Scientist: The target is a probable nicotinate-nucleotide adenylyltransferase from an Acidobacteriota bacterium.

Target sequence: MDVSSEEIGLLQETRLGAFGGTFNPIHIGHIHVARRIQRLFGLSQVHFVVAATPPHKPPERIVPLIHRYAMISLALSGTPAFVPSLLELEPPASPFSIHTLRKLSRKVAARASCVYFIGGGDSLRDVRTWHESEQLLAAFNFIFVMRPGAEVGDPSQFLPSGVMDRVIDLRHGASGSVRRSIRRSQADKRRHIYLLDVGAPDISASVVRLRLAARRNIDGLVPTPVQEYIKKLQLYGDR

Starting minibinder: MKLSREEAAEKILSGKGEEVIEKYLSNNPILKKLAEKAYEKFKKGEDPEQLAILIGFLVEANQFFNE

Computed backbone of the complex, before any changes:
């Protein structure tokens, strides 16, 4: 008895990424991380969820949300799998990651076991302090991507002991071994916490902003449409 | 039916901003609300050229994700 490719597709679950950030501005490092993660985990979409509320100690210059969203939308043009997202403002509005991930799961009708949070080493260091962090860590998958020069060490220093058996540390694995480990972990529908190094370029939004304040070019640090937007809207100039 | 960011900015500067926002951003209600807040600043004369450029970029980019 033959099963059609459409019937096989209906039996497979959609996997989604949520890449949260201030994106002030979005840069090539963000795109590199998202693309590598999307390919490694077989994500149907990666939602770039822009932070609607400034952090308690905002960077020297944070531009309004509408500008940051515009730049994300421009950067993601031509990549249908990458979705600019205002999930934090969708009713009920909330800055908390657990609410964002629940909204994403419901909006796309994806099981929580198929939703992946994507963050950096700083997110790993802070996740225990996040709103309802134990429920958050229990409900969803997490991907923490290492930055060049940002050693985080032993994850047991930042994660509750109750989740340590779900940690899959892939920071030093060969590419083929990394891919096989991820595929194997996805077969059991458990929630996992992944530590990865995807060879991201050493780019940060703060470096982009510093170069712009110094009137230095940012070629190769942000997508060309984002650079054009920044120039035309005169963003991040000296005060 | 696509509108370039230059055409959108031109329509906004000529006073047709409400029409542009309604026609091109209604598929994204949260983005539409953000654009309406920017347009209120435009109507008050706050940086009208820059706000028209901003909304024009949003309209152009949103059309890419509309299909």
């Amino acid at each position: 008895m033959d099963v059609s490719s459409e019937e096989i597709g209906l039996l497979q679950e959609t996997r989604l990424g949520a890449f949260g950030g201030t994106f002030n501005p979005i840069h090539i490092g963000h795109i590199h991380v998202a693309r590598r993660i999307q390919r490694l985990f077989g994500l149907s979409q990666v939602h770039f969820v822009v932070a609607a509320t400034p952090p308690h100690k905002p960077p020297e210059r944070i531009v309004p949300l509408i500008h940051r969203y515009a730049m994300i939308s421009l950067a993601l043009s031509g990549t249908p799998a990458f979705v600019p997202s205002l999930l934090e403002l969708e009713p009920p509005a909330s800055p908390f990651s657990i609410h964002t991930l629940r909204k994403l799961s419901r909006k796309v009708a994806a099981r929580a076991s198929c939703v992946y949070f994507i963050g950096g080493g700083d997110s790993l260091r802070d996740v225990r302090t996040w709103h309802e962090s134990e429920q958050l860590l229990a409900a969803f998958n997490f991907i923490f991507v290492m930055r060049p020069g940002a050693e985080v060490g032993d994850p047991s220093q930042f994660l509750p002991s109750g989740v340590m058996d779900r940690v899959i540390d892939l920071r030093h694995g060969a590419s083929g071994s990394v891919r096989r480990s991820i595929r194997r972990s996805q077969a059991d529908k458990r929630r996992h916490i992944y530590l990865l190094d995807v060879g991201a370029p050493d780019i940060s939004a703060s470096v982009v902003r510093l170069r712009l304040a110094a009137r230095r070019n940012i070629d190769g640090l942000v997508p060309t449409p984002v650079q054009e937007y920044i120039k035309k809207l005169q963003l991040y100039g000296d005060r | 039916m696509k509108l370039s960011r230059e055409e959108a900015a031109e329509k906004i500067l000529s006073g047709k901003g409400e029409e542009v926002i309604e026609k091109y951003l209604s598929n994204n209600p949260i983005l539409k609300k953000l654009a309406e807040k920017a347009y209120e600043k435009f109507k008050k004369g706050e940086d009208p050229e820059q706000l028209a450029i901003l909304i024009g970029f949003l309209v152009e980019a949103n059309q890419f994700f509309n299909e």

Colleague: All structures and outcomes here are computed, and none has been confirmed by experiment.

Scientist: What does I30E+Q50E+L58I do to the binder?

Colleague: It underperforms badly in silico, with no reliable placement on the target. Binder I30 originally lies against target L86, L89 and E90, Q50 hydrogen-bonds to target Q234, and L58 covers target I66 and A70. A carboxylate beside two leucines and a glutamate is plausibly costly, though the edits cannot be separated.

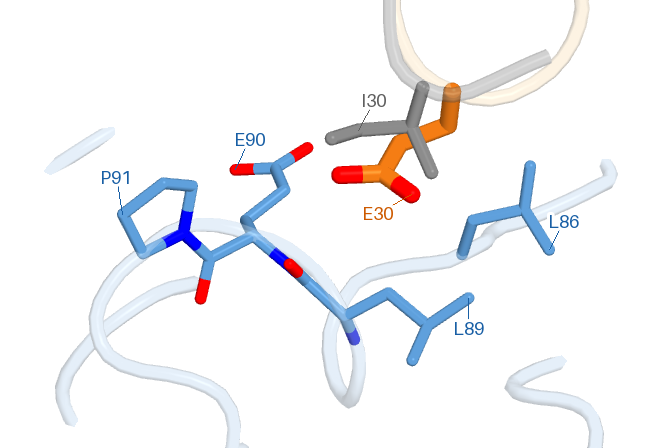
I30E overlaid on the earlier pose near target L86, L89 and E90, with the old side chain gray, the new orange and target residues blue. Each close-up shows one of several predicted models, with close polar atoms joined by dashes; a bond that most other predictions lack is treated as absent in the text.

Scientist: And I30D+L34F?

Colleague: Predicted binding is much weaker, and the pose is uncertain. Position 30 again turns acidic, while binder L34, nestled among target L65, I66, L86 and L89, becomes a rigid ring. Either could disturb this hydrophobic patch.

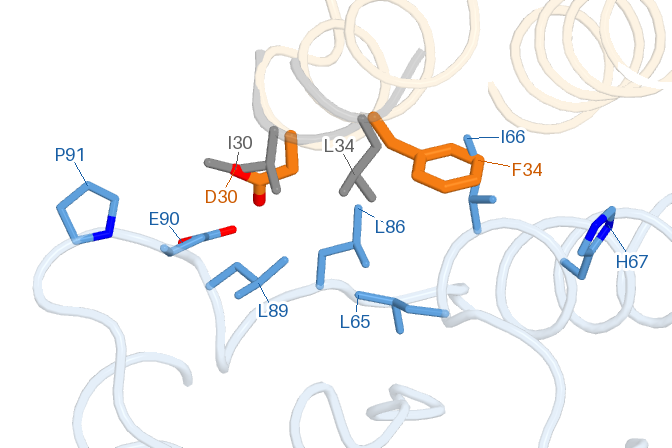
L34F and I30D overlaid on the earlier pose near target L65, I66, L86 and L89.

Scientist: How does L34K+F64D+F65W fare?

Colleague: It ranks lower and has no dependable pose. Lysine brings charge to that same patch. In the binder's fourth helix, F64 gives up the ring that meets target S77, and F65, against target S73, L76, S77 and P84, grows larger. Burying the lysine is one possible penalty.

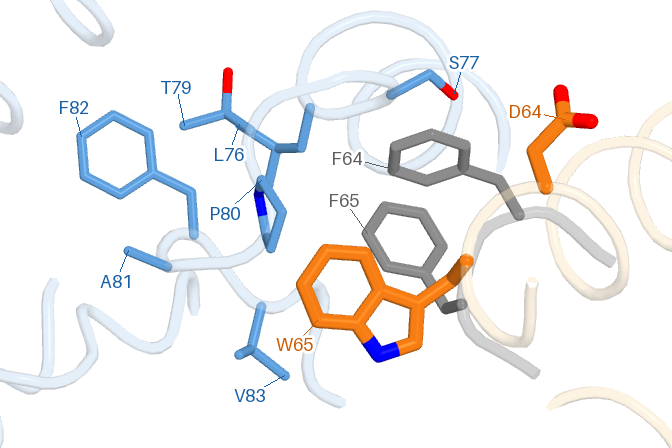
F65W and F64D overlaid on the earlier pose near target L76 and S77.

Scientist: What about D47E+Q50A+I53L+F64R?

Colleague: The set is predicted to be deleterious, with the docking unresolved. Binder D47 has no lasting contact to lose, but I53 touches target L233 and F64 touches target S77. Alanine at 50 cannot make the side-chain hydrogen bond to target Q234, which may contribute.

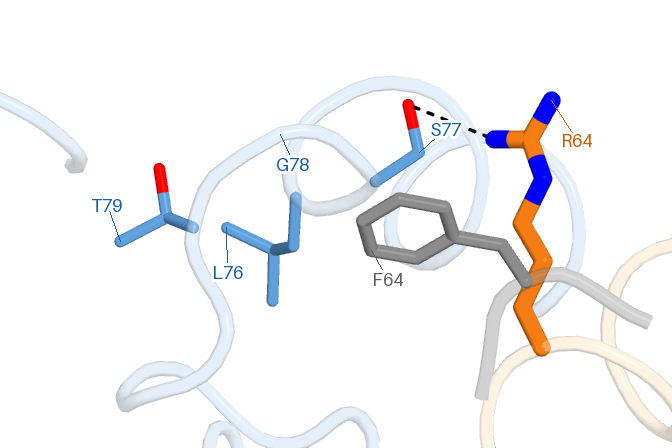
F64R with target L76, S77, G78 and T79.

Scientist: Next is L25F+N28R+I30A.

Colleague: That outperforms the start by a wide margin in silico and becomes the current lead. Binder A30 keeps target L86 and L89 but leaves E90. R28 only grazes target Y69, to which N28 hydrogen-bonded, and position 25 stays off the interface. Binder L31, Q50 and L58 gain contacts with target L86, L233 and Y69, respectively. Perhaps the smaller alanine lets the helices settle closer, but no edit is isolated.

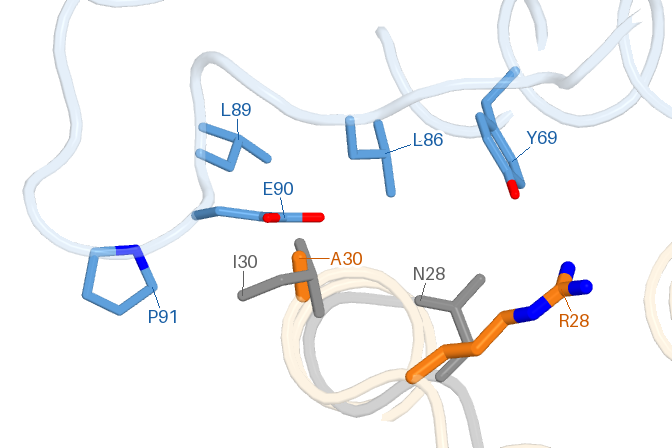
I30A and N28R with target Y69, L86, L89 and E90.

Scientist: From there, what does L31D+L34R+A35M+A38V give?

Colleague: Much weaker predicted binding, and no trustworthy pose. Binder L31 and L34 together cover target L65, I66, Y69 and L86, so two charges there probably spoil nonpolar packing. Binder A35 and A38, which just brush target I66, also gain bulk.

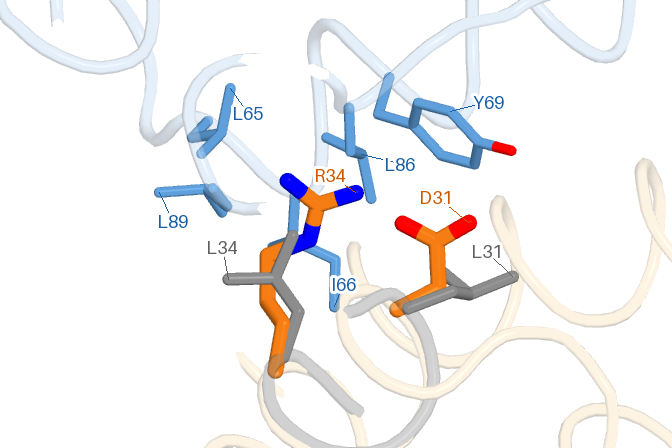
L34R and L31D overlaid on the earlier pose near target L65, I66, Y69 and L86.

Scientist: And R5W+L58Y+A61I+F65L?

Colleague: It ranks far lower, without a settled placement. Binder R5 can no longer form its salt bridge with target E228, and F65 loses its ring beside target L76 and P84. Binder L58, on target I66, Y69 and A70, and A61, on target S73 and L74, both grow, possibly crowding the interface.

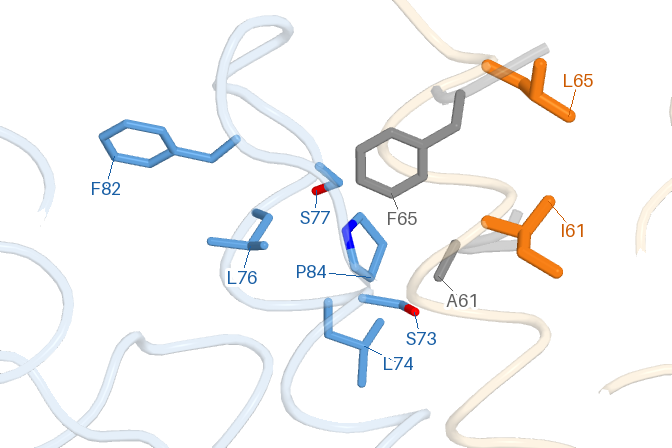
F65L and A61I overlaid on the earlier pose near target S73, L74, L76 and P84.

Scientist: How about A30L+L58F?

Colleague: The pair is predicted to be strongly deleterious, and the pose is unreliable. Binder A30 faces target L86 and L89, while L58 faces target I66, Y69 and A70. Both replacements are hydrophobic, so I suspect size or shape at one or both sites.

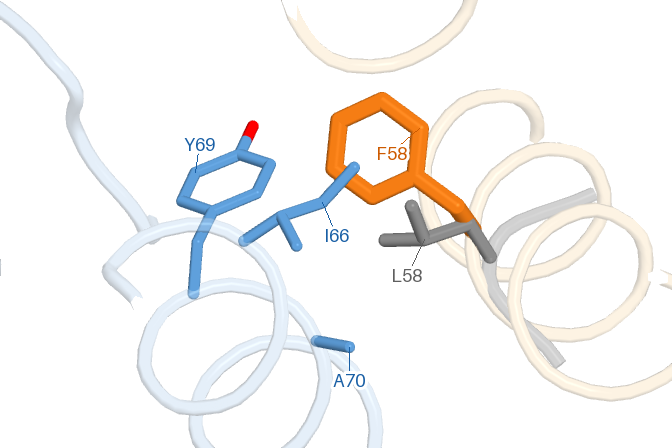
L58F with target I66, Y69 and A70.

Scientist: What happens with L34V+A38M+I53L+F57L?

Colleague: It heavily underperforms the current lead in silico, with no clear docking. Binder F57 spans target L74, E228, Y229, K232 and L233, a surface leucine may cover poorly. Valine shortens the binder's reach at 34, methionine adds bulk near target I66, and I53L alters the branching beside target L233. Any could contribute.

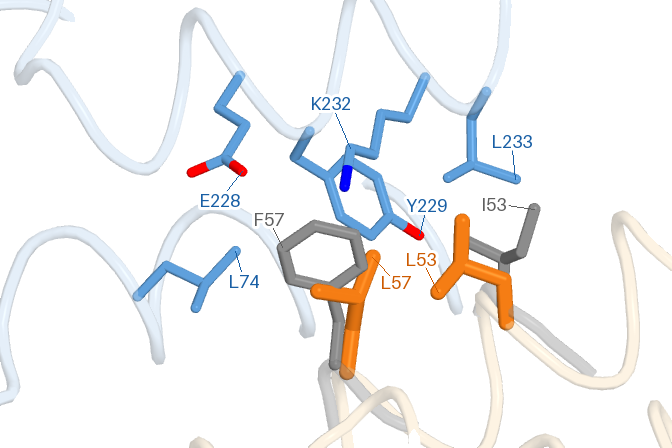
F57L and I53L overlaid on the earlier pose near target L74, Y229, K232 and L233.

Scientist: And S14K+I53L+F57Y+F64R?

Colleague: Predicted binding is stronger, making this the current lead. Binder Y57 retains target L74, Y229 and L233, though not E228 or K232, and L53 still meets target L233. R64 exchanges packing against target S77 for hydrogen bonds to the backbone of target L76, P80 and F82, a role that suits arginine's multiple donors. Position 14 makes no stable contact. Binder F65 trades target S73 and L76 for V83, and L54 loses target Y229. The new bonds may help, but F64R and I53L also appear in losing variants, so context matters.

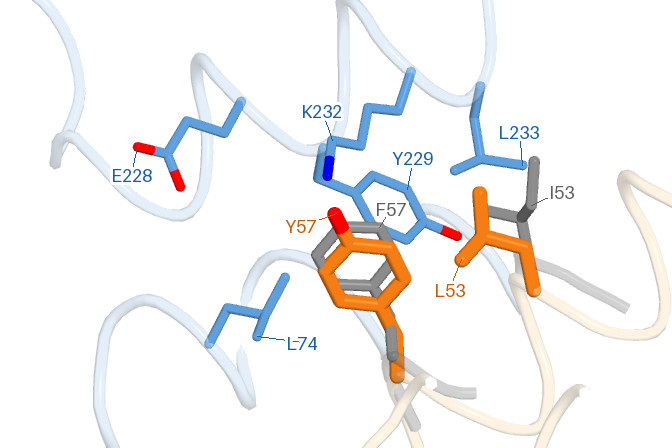
F57Y and I53L with target L74, Y229, K232 and L233.

Scientist: What does K41M+L54A do?

Colleague: It ranks higher and takes over as the current lead. Binder K41 has no persistent contact, whereas methionine reaches target P64, a suitable nonpolar partner. A54 keeps target I66 and releases H67. Binder A38 and I55 now engage target I66, and L34 gains target Y69. Binder Y57 loses target L233, A61 loses S73, and R64 loses its bond to L76. Trimming position 54 may let its neighbors close around I66, although the two edits share the credit.

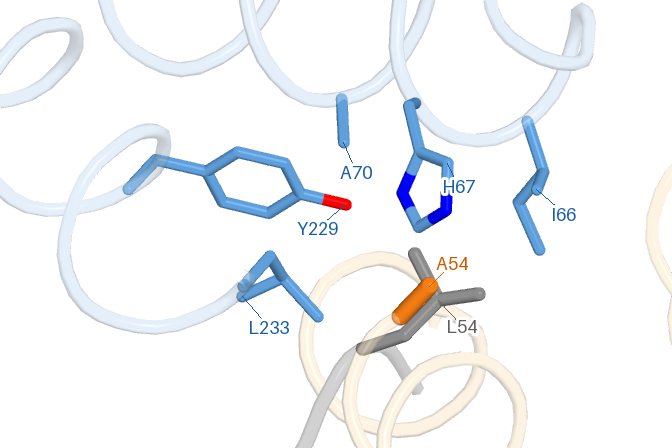
L54A with target I66, H67 and A70.

Scientist: Then R28L+L53D+I55L?

Colleague: Predicted binding is far weaker. In the current lead, binder R28 hydrogen-bonds to target Y69, a contact that disappears with leucine. D53 loses target K232 and sets a charge against L233, while L55 only skims target I66. Binder L34 also loses target Y69, and M41 loses P64, suggesting a general loosening.

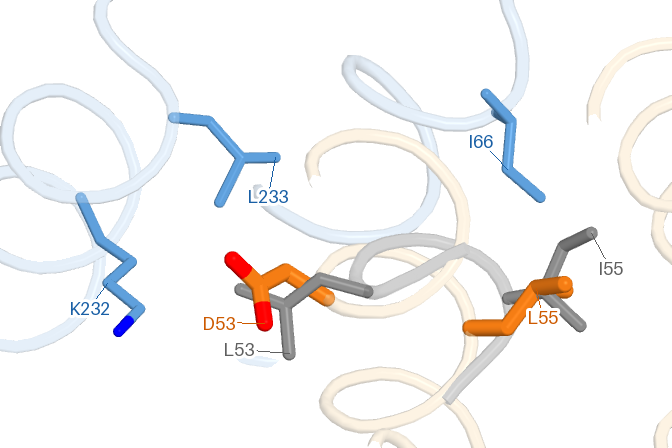
L53D and I55L with target I66, K232 and L233.

Scientist: What about A30Y+L34V+Y57N+L58S?

Colleague: It ranks far below the current lead and cannot be placed reliably. Small polar residues replace binder Y57 and L58, likely uncovering target L74, Y229, I66 and A70. Meanwhile position 34 shortens, and tyrosine at 30 may crowd target L86 and L89.

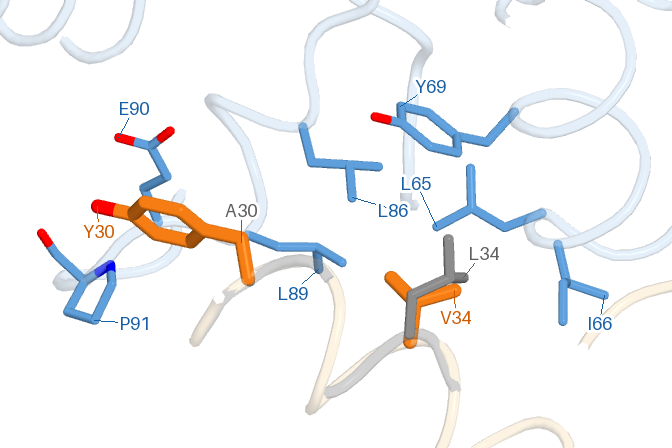
L34V and A30Y overlaid on the earlier pose near target L65, I66, L86 and L89.

Scientist: And A30S+L58R?

Colleague: These edits are predicted to be highly deleterious, leaving the pose undetermined. Serine adds just a hydroxyl near target L86 and L89. Arginine puts a long, charged chain where leucine meets target I66, Y69 and A70, which seems the likelier problem.

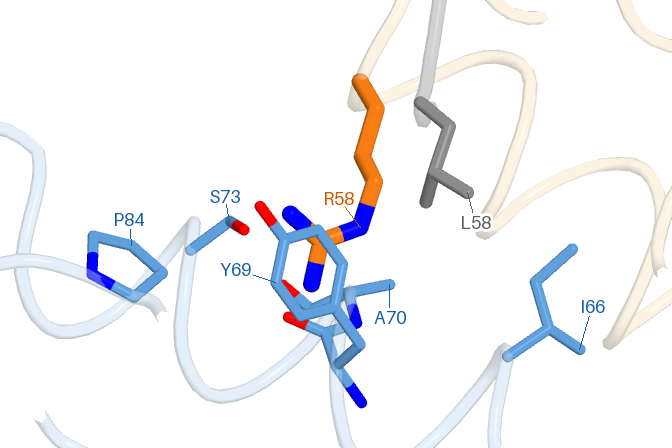
L58R overlaid on the earlier pose near target I66, Y69 and A70.

Scientist: How does A38M+L51F+Y57E+L58A compare?

Colleague: It underperforms severely in silico, with no convincing pose. Binder positions 38 and 51 grow beside target I66, glutamate replaces the ring against target L74 and Y229, and alanine removes most of L58. Crowding and lost hydrophobic coverage are both plausible.

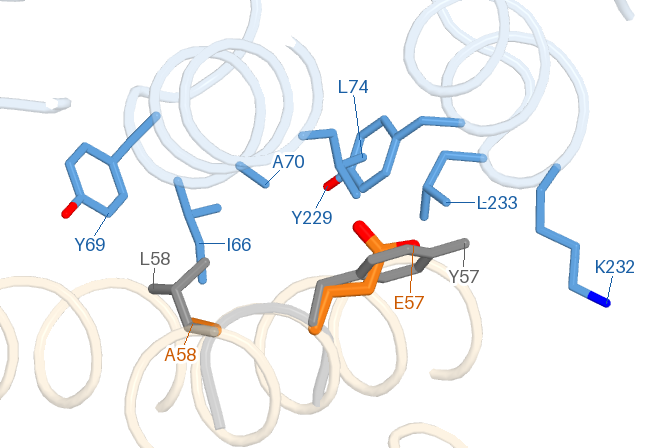
Y57E and L58A overlaid on the earlier pose near target I66, A70, L74 and Y229.

Scientist: What about L34F+L51V?

Colleague: It ranks much lower. Binder F34 keeps target L65, I66, Y69 and L86 and even adds L89, while V51 loses leucine's faint contact with target I66 and H67. However, binder A30 and L31 both lose target L86, and I55 loses target I66. The ring may gain its contact by pushing its neighbors away.

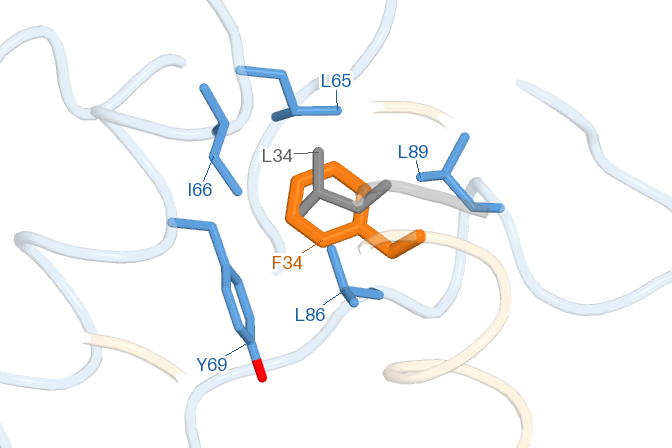
L34F with target L65, I66, Y69, L86 and L89.

Scientist: And A30K+Y57W+L58A?

Colleague: Predicted binding is much weaker, and the placement is doubtful. Lysine could pair with target E90 but must fit beside L86 and L89. Tryptophan enlarges the ring facing target L74 and Y229, and alanine probably leaves a gap over target I66 and A70. The individual effects remain unknown.

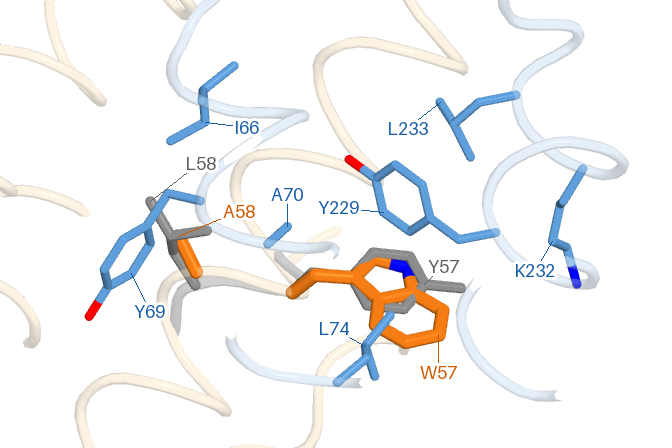
Y57W and L58A overlaid on the earlier pose near target I66, A70, L74 and Y229.

Scientist: Which design is best overall?

Colleague: The one combining L25F+N28R+I30A, S14K+I53L+F57Y+F64R and K41M+L54A. It ranks far above the start, with a confidently predicted interface.

Final sequence: MKLSREEAAEKILKGKGEEVIEKYFSNRPALKKLAEKAYEMFKKGEDPEQLALAIGYLVEANQRFNE

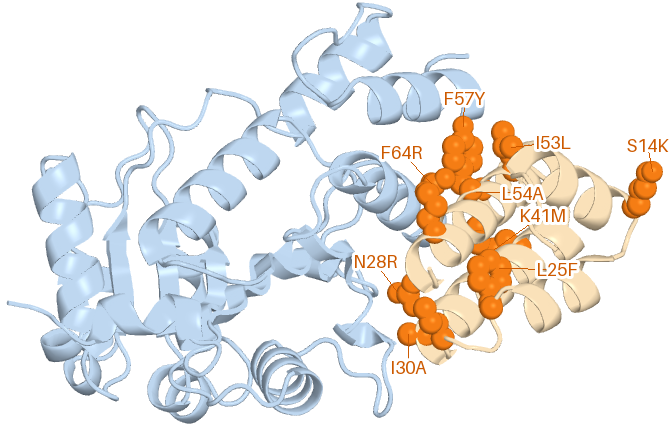
The final complex, with the target pale blue, the binder pale orange and side chains changed from the start as orange spheres.

Scientist: So what does this target want from a binder?

Colleague: The predictions favor a closely fitted, mostly hydrophobic face on the binder's third and fourth helices. Leucines at 31, 34 and 58 cover target L65, I66, Y69, A70 and L86. Alanine suits position 30, beside target L86 and L89, and positions 38 and 54, which surround target I66 with binder I55. Methionine at 41 reaches target P64, leucine at 53 meets target K232 and L233, and tyrosine at 57 lies against target L74 and Y229. Binder R28 and Q50 add hydrogen bonds to target Y69 and the L233 backbone. R64 is retained, but its bonds are not among the final design's main contacts.

The predictions disfavor charge at 30, 31, 34, 53 or 58, added bulk at 30 or 38, and losing the ring at 57. Every variant replacing L34 or L58 ranks lower, even with another hydrophobic residue. Since edits always come in groups, these preferences remain inferences.